Target, a carrier domain-containing protein from Rhodoplanes elegans: MDGTVMSHLTTPMRILDQAQPATRQEQVMVHPKQTAADQVRAVLCSVVSYEPDEITDDRTLYSLHADELEVDEIAVRLEIEFGVRIGADAVSGDTTVAELIATVVGRLEAA

Starting binder, a 70-residue minibinder: RPPYRARKLERSADGRSWTLELDDRTFTVPVSDLPRGDRTVFYGIVEDDGHLYLVLIDVDTLRALVRRIN

Predicted starting complex, target first:
């Protein structure tokens, strides 16, 4: 789940039941996931008073002490930062950091 | 870095602006600069004194925050 191995490259190869071929490190098409995750975390750090290593994937926004207004702020800043629509029902205080990242990445891939 | 939370939020008599009373200052922002978002909030980015601020207003609870974003 926590694969962070992606980058901006041409056509990578994929394998399913084995590790990637030893020579493939590409790639690539999912590089935006890792970059987006870093940017989402930066927005969270700017809103809540926690260190980056305290903002783990399984924490909800309420557990990070974002109130309802700050939850709205987070959603708005992510829409502005990434140029996507997130929608009123996609982010709440019960949303986890992992879910928030997945939402942003999904909207970027659909764009 | 921390947000300024409005102690008082008022809409002008003509309905064309919001006034936010913060601890040490007052922001007055035209409604036209704060388009309504998808939730029950108005929001926008405003410039003041060379800095950019996110202004976010929840009209159901009459709460607002202002956060410098640069």
């Amino acid at each position: 789940m926590d694969g962070t191995v992606m980058s901006h490259l041409t056509t990578p190869m994929r394998i399913l039941d084995q590790a990637q071929p030893a020579t493939r490190q590409e790639q690539v098409m999912v590089h935006p996931k890792q970059t987006a995750a870093d940017q989402v975390r930066a927005v969270l750090c700017s809103v809540v008073s926690y260190e980056p290593d305290e903002i783990t994937d399984d924490r909800t926004l309420y557990s990070l002490h974002a109130d309802e207004l700050e939850v709205d702020e987070i959603a708005v800043r992510l829409e502005i930062e990434f140029g996507v629509r997130i929608g009123a029902d996609a982010v709440s205080g019960d949303t986890t950091v992992a879910e928030l990242i997945a939402t942003v990445v999904g909207r970027l891939e659909a764009a | 870095r921390p947000p300024y939370r409005a102690r008082k939020l008022e809409r002008s008599a003509d309905g064309r602006s919001w006034t936010l009373e913060l601890d040490d200052r007052t922001f007055t922002v035209p409604v036209s600069d704060l388009p309504r978002g998808d939730r029950t909030v108005f929001y926008g980015i405003v410039e003041d004194d060379g800095h950019l601020y996110l202004v976010l207003i929840d009209v159901d609870t009459l709460r607002a925050l202002v956060r410098r974003i640069n």

The site lay mainly along the target's helical stretch from Leu69 to Ile80, where hydrophobic residues sit among acidic ones. The binder's strands covered it with Val41, Tyr43, Ile45, Leu54, Leu56 and Leu65, while its Arg5, Arg63 and Arg67 formed salt bridges among target Asp67, Glu70 and Glu73. All structures and outcomes here were predicted, and none was tested experimentally. Each step altered the template, meaning the best design up to then.

## Step 1: P35R/G37H

Neither Pro35 nor Gly37, both in a binder loop, had a steady target contact. With P35R/G37H in place, predicted binding rose, and this became the template. In a shifted pose, His37 rested on target Val76 and Ala88, while Arg35 grazed target Ile15 and Leu16. The ring plausibly covered hydrophobic surface that glycine could not, though the changes were not separated.

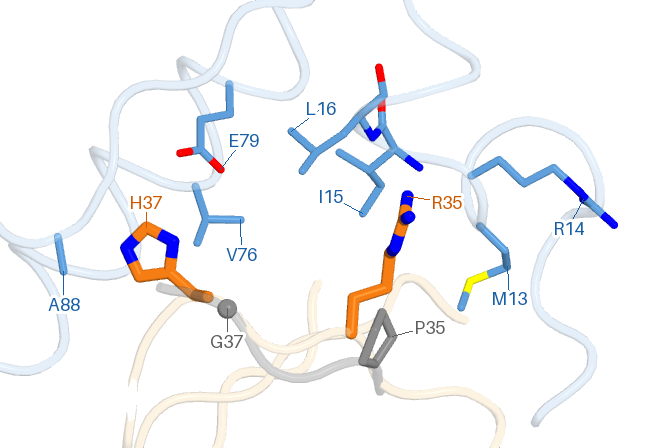
G37H and P35R near target Ile15, Leu16, Val76 and Ala88, with the old binder laid onto the new pose, old side chains gray, new ones orange and target residues blue. In every panel, a dashed line is a polar contact in that particular model; the text goes by what most predictions agree on, which may be fewer bonds.

## Step 2: H37F/L56R

Binder His37 lay on target Val76 and Ala88, and strand residue Leu56 on target Leu69, Asp72, Glu73 and Val76. H37F/L56R was modelled as a far looser binder than the template and was dropped. It had no reliable placement. Arginine may have disrupted the central hydrophobic packing despite the nearby acids, but Phe37 could also have contributed.

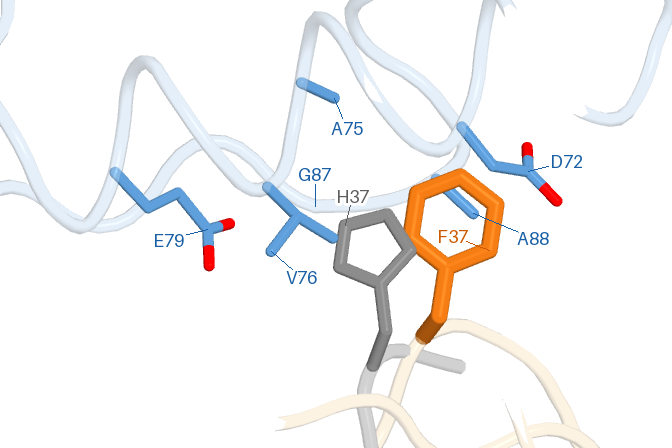
H37F with target Asp72, Val76, Glu79 and Ala88.

## Step 3: R35D/D48E

Binder Arg35 brushed target Ile15 and Leu16, while strand residue Asp48 had no lasting contact. Computed binding for R35D/D48E was essentially unaltered, and the template stayed. The pose moved, Asp35 made no steady contact and Glu48 grazed target Met1. Tolerance of this charge reversal suggested that Arg35 contributed little.

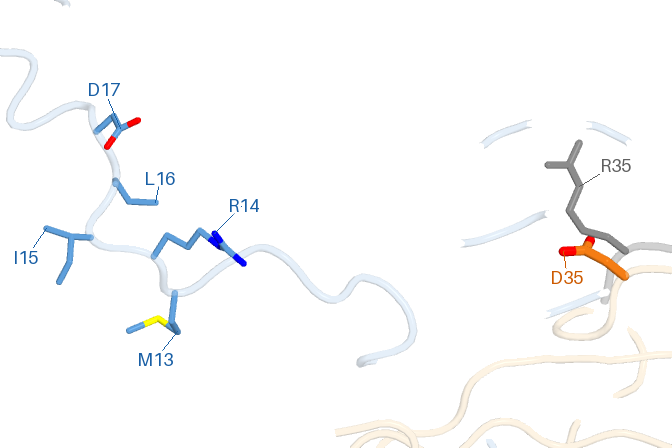
R35D beside target Arg14, Ile15 and Leu16.

## Step 4: R1I/D33E

In the binder's loops, Arg1 skimmed target Ser46 and Asp33 skimmed target Met13. For R1I/D33E, predicted binding was lower, so the pair was discarded. The pose shifted, with Ile1 still skimming Ser46 and Glu33 free of steady contact. Such faint contacts did not explain the decline.

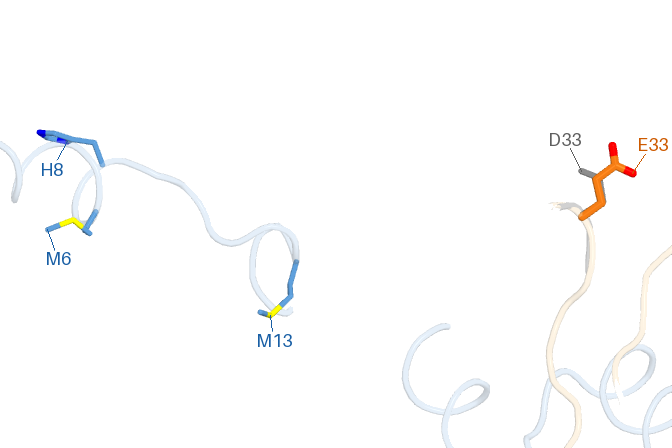
D33E with target Met6, His8 and Met13.

## Step 5: L56V/L65Y

Binder Leu56 covered target Leu69, Asp72, Glu73 and Val76, and Leu65 on the next strand also met target Leu69. Expected affinity for L56V/L65Y declined sharply, and the template was retained. Val56 hardly reached Leu69. Tyr65 lay against Leu69 and hydrogen-bonded to target Glu73, but binder Arg67 lost its salt bridge to target Glu70. Valine was probably too short, and tyrosine may have disturbed its neighbour.

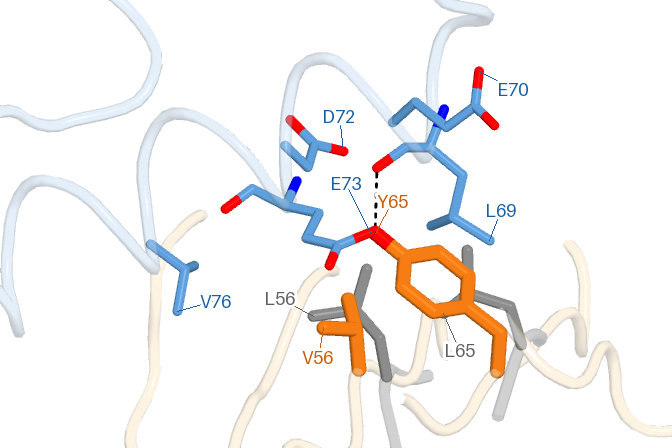
L65Y and L56V against target Leu69, Glu70, Asp72, Glu73 and Val76.

## Step 6: R1K/E47Q

The binder's terminal Arg1 lightly touched target Ser46, and its strand residue Glu47 rested on target Leu9. R1K/E47Q was predicted to associate about as readily as the template, which stayed. Lys1 kept the light touch and Gln47 let go of Leu9, a contact that seemed dispensable.

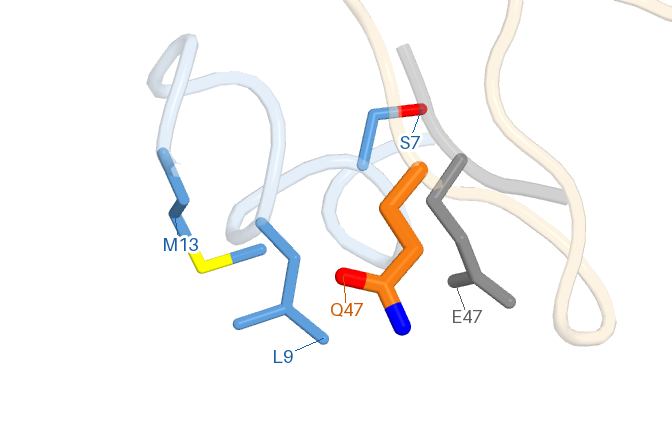
E47Q near target Ser7, Leu9 and Met13.

## Step 7: L54E/R67L

On the binder's strands, Leu54 lay against target Glu73, Val76 and Arg77. Arg67 met target Val47 and formed salt bridges with Glu70 and Glu73, though it sat near the like-charged Arg77. With L54E/R67L in place, predicted binding fell steeply, and the pair was dropped. No dependable pose emerged. Charging a hydrophobic contact and removing the salt bridges could each have been responsible.

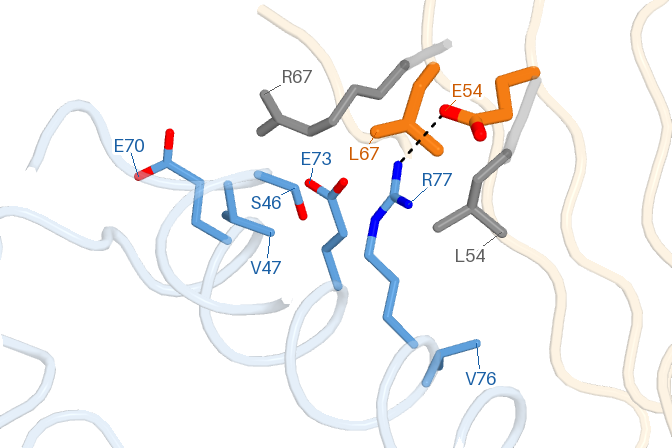
R67L and L54E facing target Val47, Glu70, Glu73, Val76 and Arg77.

## Step 8: P3V/E47N

Binder loop residue Pro3 grazed target Glu70, and Glu47 lay on target Leu9. P3V/E47N was modelled as about as tight a binder as the template and was not kept. The pose shifted and neither new residue held a contact, again suggesting that Leu9 offered little.

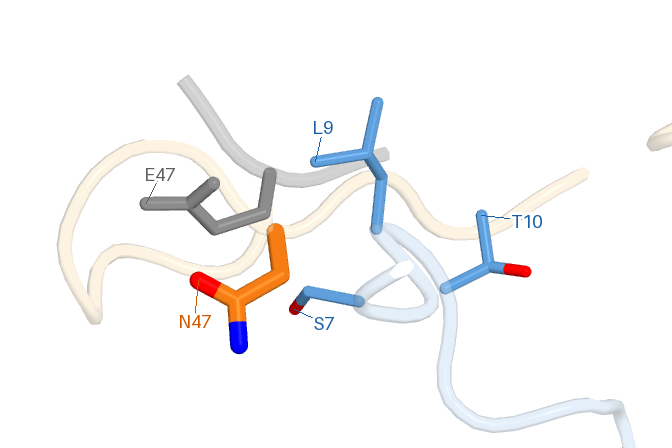
E47N near target Ser7, Leu9 and Thr10.

## Step 9: G44P/L65R

Binder strand residue Gly44 brushed target Met13, while Leu65 sat on target Leu69. Computed binding for G44P/L65R was much weaker, leaving the template in place. The complex could not be modelled with confidence. Proline lacks the backbone NH used in strand pairing, and arginine put charge against a leucine, so either may have been costly.

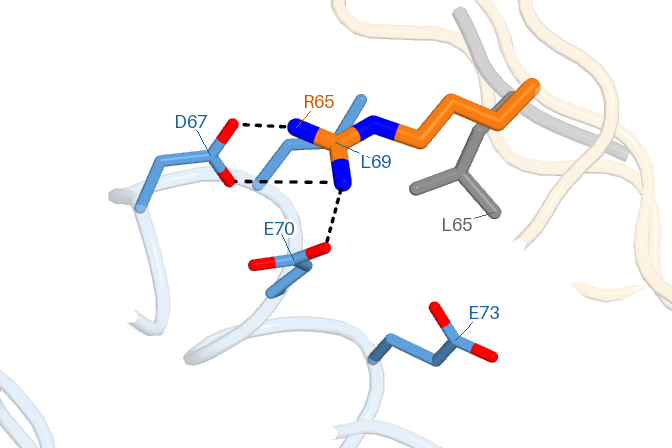
L65R with target Asp67, Leu69, Glu70 and Glu73.

## Step 10: L54R/R67F

Binder Leu54 contacted target Glu73, Val76 and Arg77, and binder Arg67 paired with target Glu70 and Glu73. For L54R/R67F, predicted binding was far lower, and the variant was discarded. Its placement was unreliable. Together with step 7, this suggested that position 54 disliked either charge, that position 67 needed its positive charge, or both.

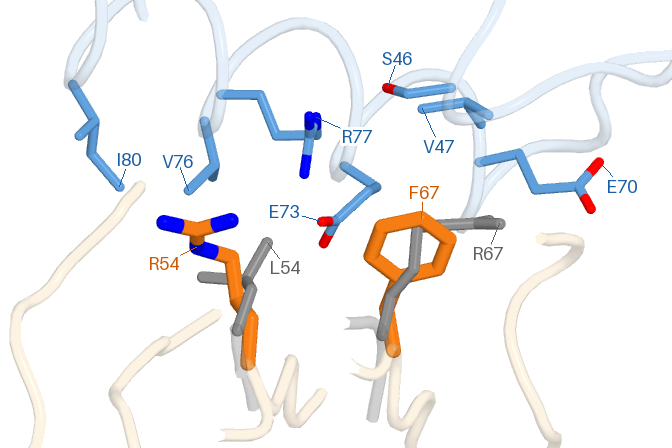
R67F and L54R facing target Val47, Glu70, Glu73, Val76 and Arg77.

## Step 11: D24V/L56K

Binder loop residue Asp24 had no steady contact, whereas Leu56 spanned target Leu69, Asp72, Glu73 and Val76. Expected affinity for D24V/L56K dropped heavily, so the template stood. No convincing pose was found. Arginine, valine and lysine at position 56 had all accompanied large predicted losses, pointing to a need for leucine's reach and nonpolar character, although each came with another change.

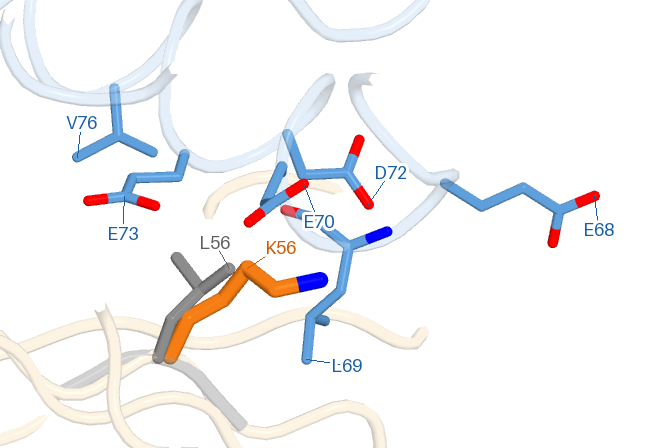
L56K laid onto the earlier design's pose, with target Leu69, Asp72, Glu73 and Val76.

## Step 12: F27Y/E47F

In the binder's strands, Phe27 skimmed target Thr4 and Glu47 rested on target Leu9. F27Y/E47F was predicted to associate much as the template did and was set aside. Neither new ring held a contact, although binder Leu65 reached target Glu73. Position 47 appeared indifferent to both amides and an aromatic ring.

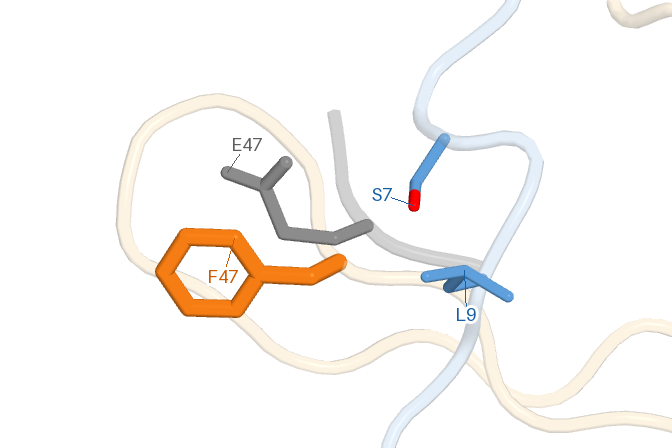
E47F near target Ser7 and Leu9.

## Step 13: G44F/A64L

Binder strand residues Gly44 and Ala64 just reached target Met13 and Leu69, respectively. With G44F/A64L in place, predicted binding stayed level, and the template was unchanged. Phe44 found no steady partner and Leu64 still only grazed Leu69. In the shifted pose, binder His37 gained a hydrogen bond to target Asp72, while binder Arg5 lost its salt bridges to target Asp67 and Glu70. Gains and losses may have offset each other.

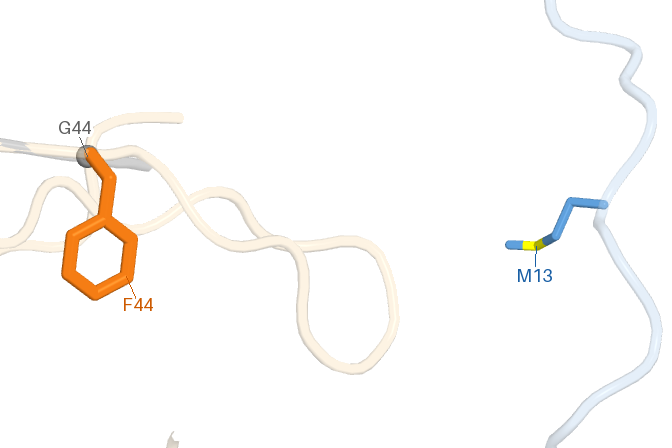
G44F beside target Met13.

## Step 14: P3A/G44T

Binder Pro3 brushed target Glu70, and Gly44 brushed target Met13. P3A/G44T was modelled as a tighter binder and became the template. Neither new residue held a target contact. However, binder His37 gained packing on target Ala75 and a hydrogen bond to Glu79, and binder Leu65 met target Glu73. Threonine suits strands and may have steadied the sheet, but its effect was not separated from that of Ala3.

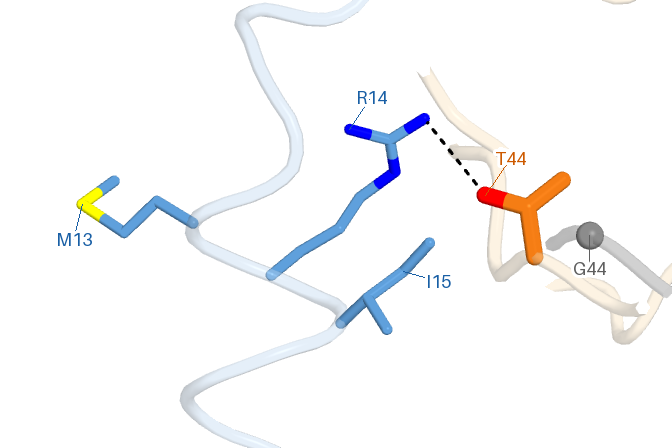
G44T near target Met13, Arg14 and Ile15.

## Step 15: D33R/D48L

Binder Asp33, in a loop, and Asp48, in a strand, had no lasting contacts in the new template. Computed binding for D33R/D48L was about the same, and the pair was not kept. In a shifted pose, Arg33 hydrogen-bonded to the backbone of target Ile15 and formed a salt bridge with Asp17, while Leu48 lay on target Thr11 and Met13. Extra contacts with the target's N-terminal segment apparently added little.

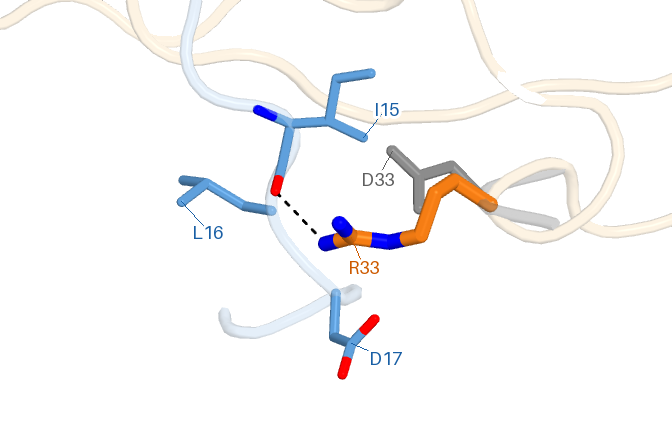
D33R with target Ile15, Leu16 and Asp17, the old binder laid onto the new pose.

## Step 16: R35M/R36Q

Binder loop residues Arg35 and Arg36 had no steady hold on the target. For R35M/R36Q, predicted binding held steady, and the template stayed. The pose moved, but neither replacement found a partner, so these charges seemed unnecessary.

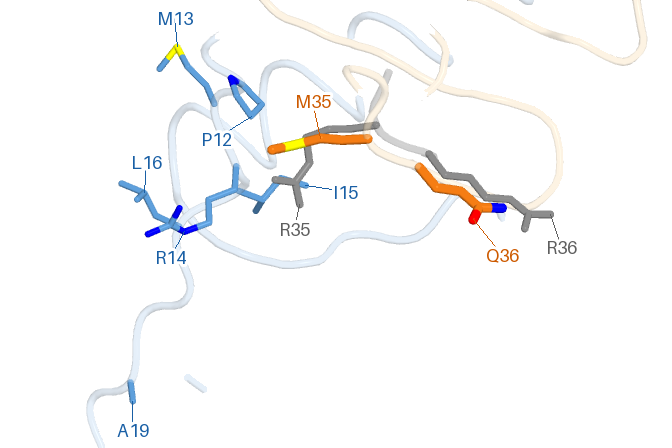
R35M and R36Q near target Met13, Arg14, Ile15 and Leu16.

## Step 17: S32Y/I45H

Binder loop residue Ser32 made no steady contact, while strand residue Ile45 sat against target Ile80. Expected affinity for S32Y/I45H declined, and the pair was dropped. Tyr32 found no partner and His45 only skimmed Ile80. As the pose shifted, binder Leu56 lost target Val76 and binder Leu65 lost target Glu73. The more polar histidine was probably a poorer match for Ile80.

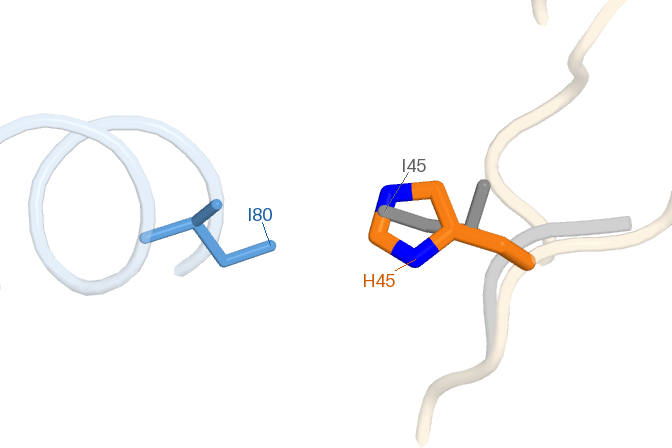
I45H beside target Ile80, with the old binder laid onto the new pose.

## Step 18: D24W/Y43M

Binder Asp24 had no lasting contact, and strand residue Tyr43 covered target Val76 and Ile80. D24W/Y43M was predicted to associate about as readily as the template, which was retained. Met43 kept only Val76, and Trp24 stayed unengaged. In the shifted pose, binder His37 moved its hydrogen bond from target Glu79 to Asp72, and binder Arg35 paired with Glu79. Nonpolar cover of Val76 may have sufficed at position 43.

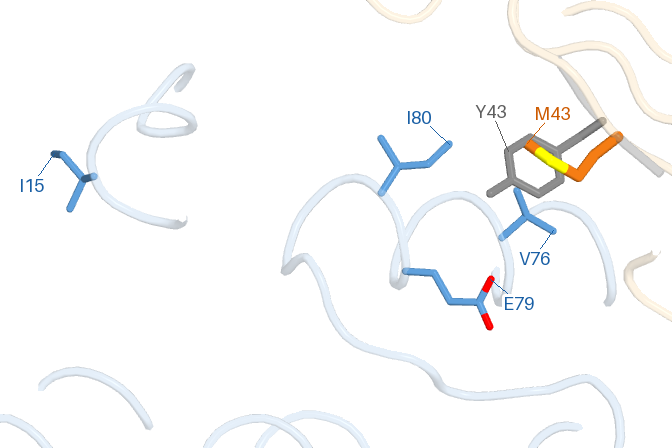
Y43M with target Ile15, Val76, Glu79 and Ile80.

## Step 19: R5E/V66A

Binder loop residue Arg5 formed salt bridges with target Asp67 and Glu70, while strand residue Val66 had no steady contact. With R5E/V66A in place, predicted binding rose, and this became the template. Glu5 sat near the like-charged Asp67, and Ala66 remained unengaged. The pose shifted, with binder His37 settling on target Asp72 and leaving Ala75, Glu79 and the backbone of Arg85. These contacts did not explain the gain, and neither change could be credited alone.

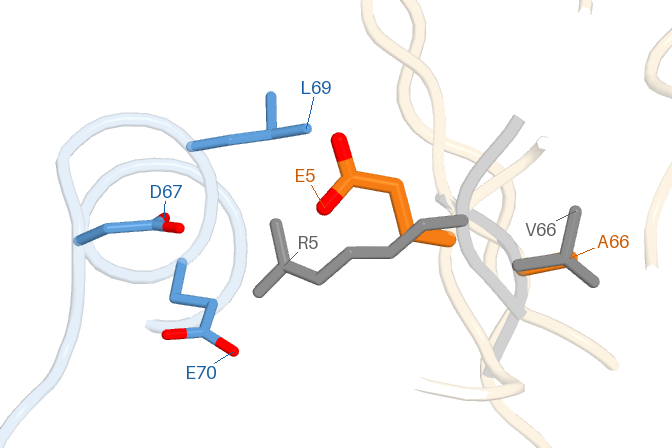
R5E and V66A with target Asp67, Leu69 and Glu70.

## What the predictions favored

The best design carried P3A/R5E/P35R/G37H/G44T/V66A. It had a confidently modelled interface and was predicted to bind far better than the start.

Final binder: RPAYEARKLERSADGRSWTLELDDRTFTVPVSDLRRHDRTVFYTIVEDDGHLYLVLIDVDTLRALARRIN

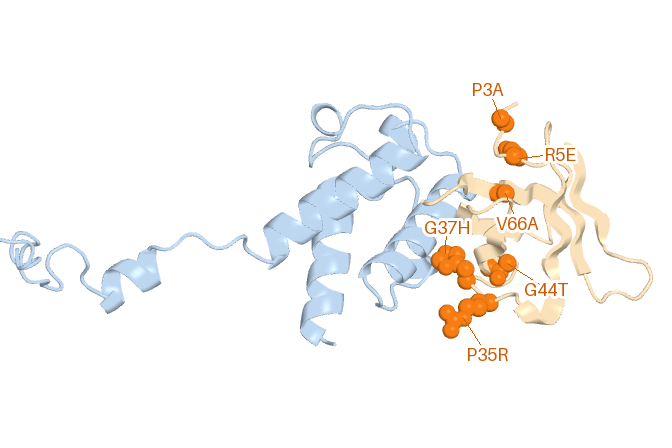
The whole final complex, with the target pale blue, the binder pale orange and side chains that differ from the start as orange spheres.

Because changes came in pairs, the preferences at single positions remained inferences. The predictions favored a hydrophobic strand surface over target Leu69, Val76 and Ile80, supplied by binder Leu54, Leu56, Leu65 and Ile45, with tyrosine or methionine at position 43. They also favored binder His37 over target Val76 and Ala88, and Thr44 within the sheet.

Around that patch, the favored designs kept binder Arg67 paired with target Glu70 and Glu73, and binder Arg63, which was never varied, with target Asp67. In the final model, binder Tyr4 also hydrogen-bonded to target Glu70. Not every salt bridge appeared necessary, since those of binder Arg5 were given up.

The predictions argued against charge at binder positions 54, 56 and 65, a shorter side chain at 56, histidine at 45, proline at 44 and a hydrophobic replacement for Arg67. Positions 35, 47 and 48 were tolerant, and reaching toward the target's N-terminal segment brought no predicted benefit.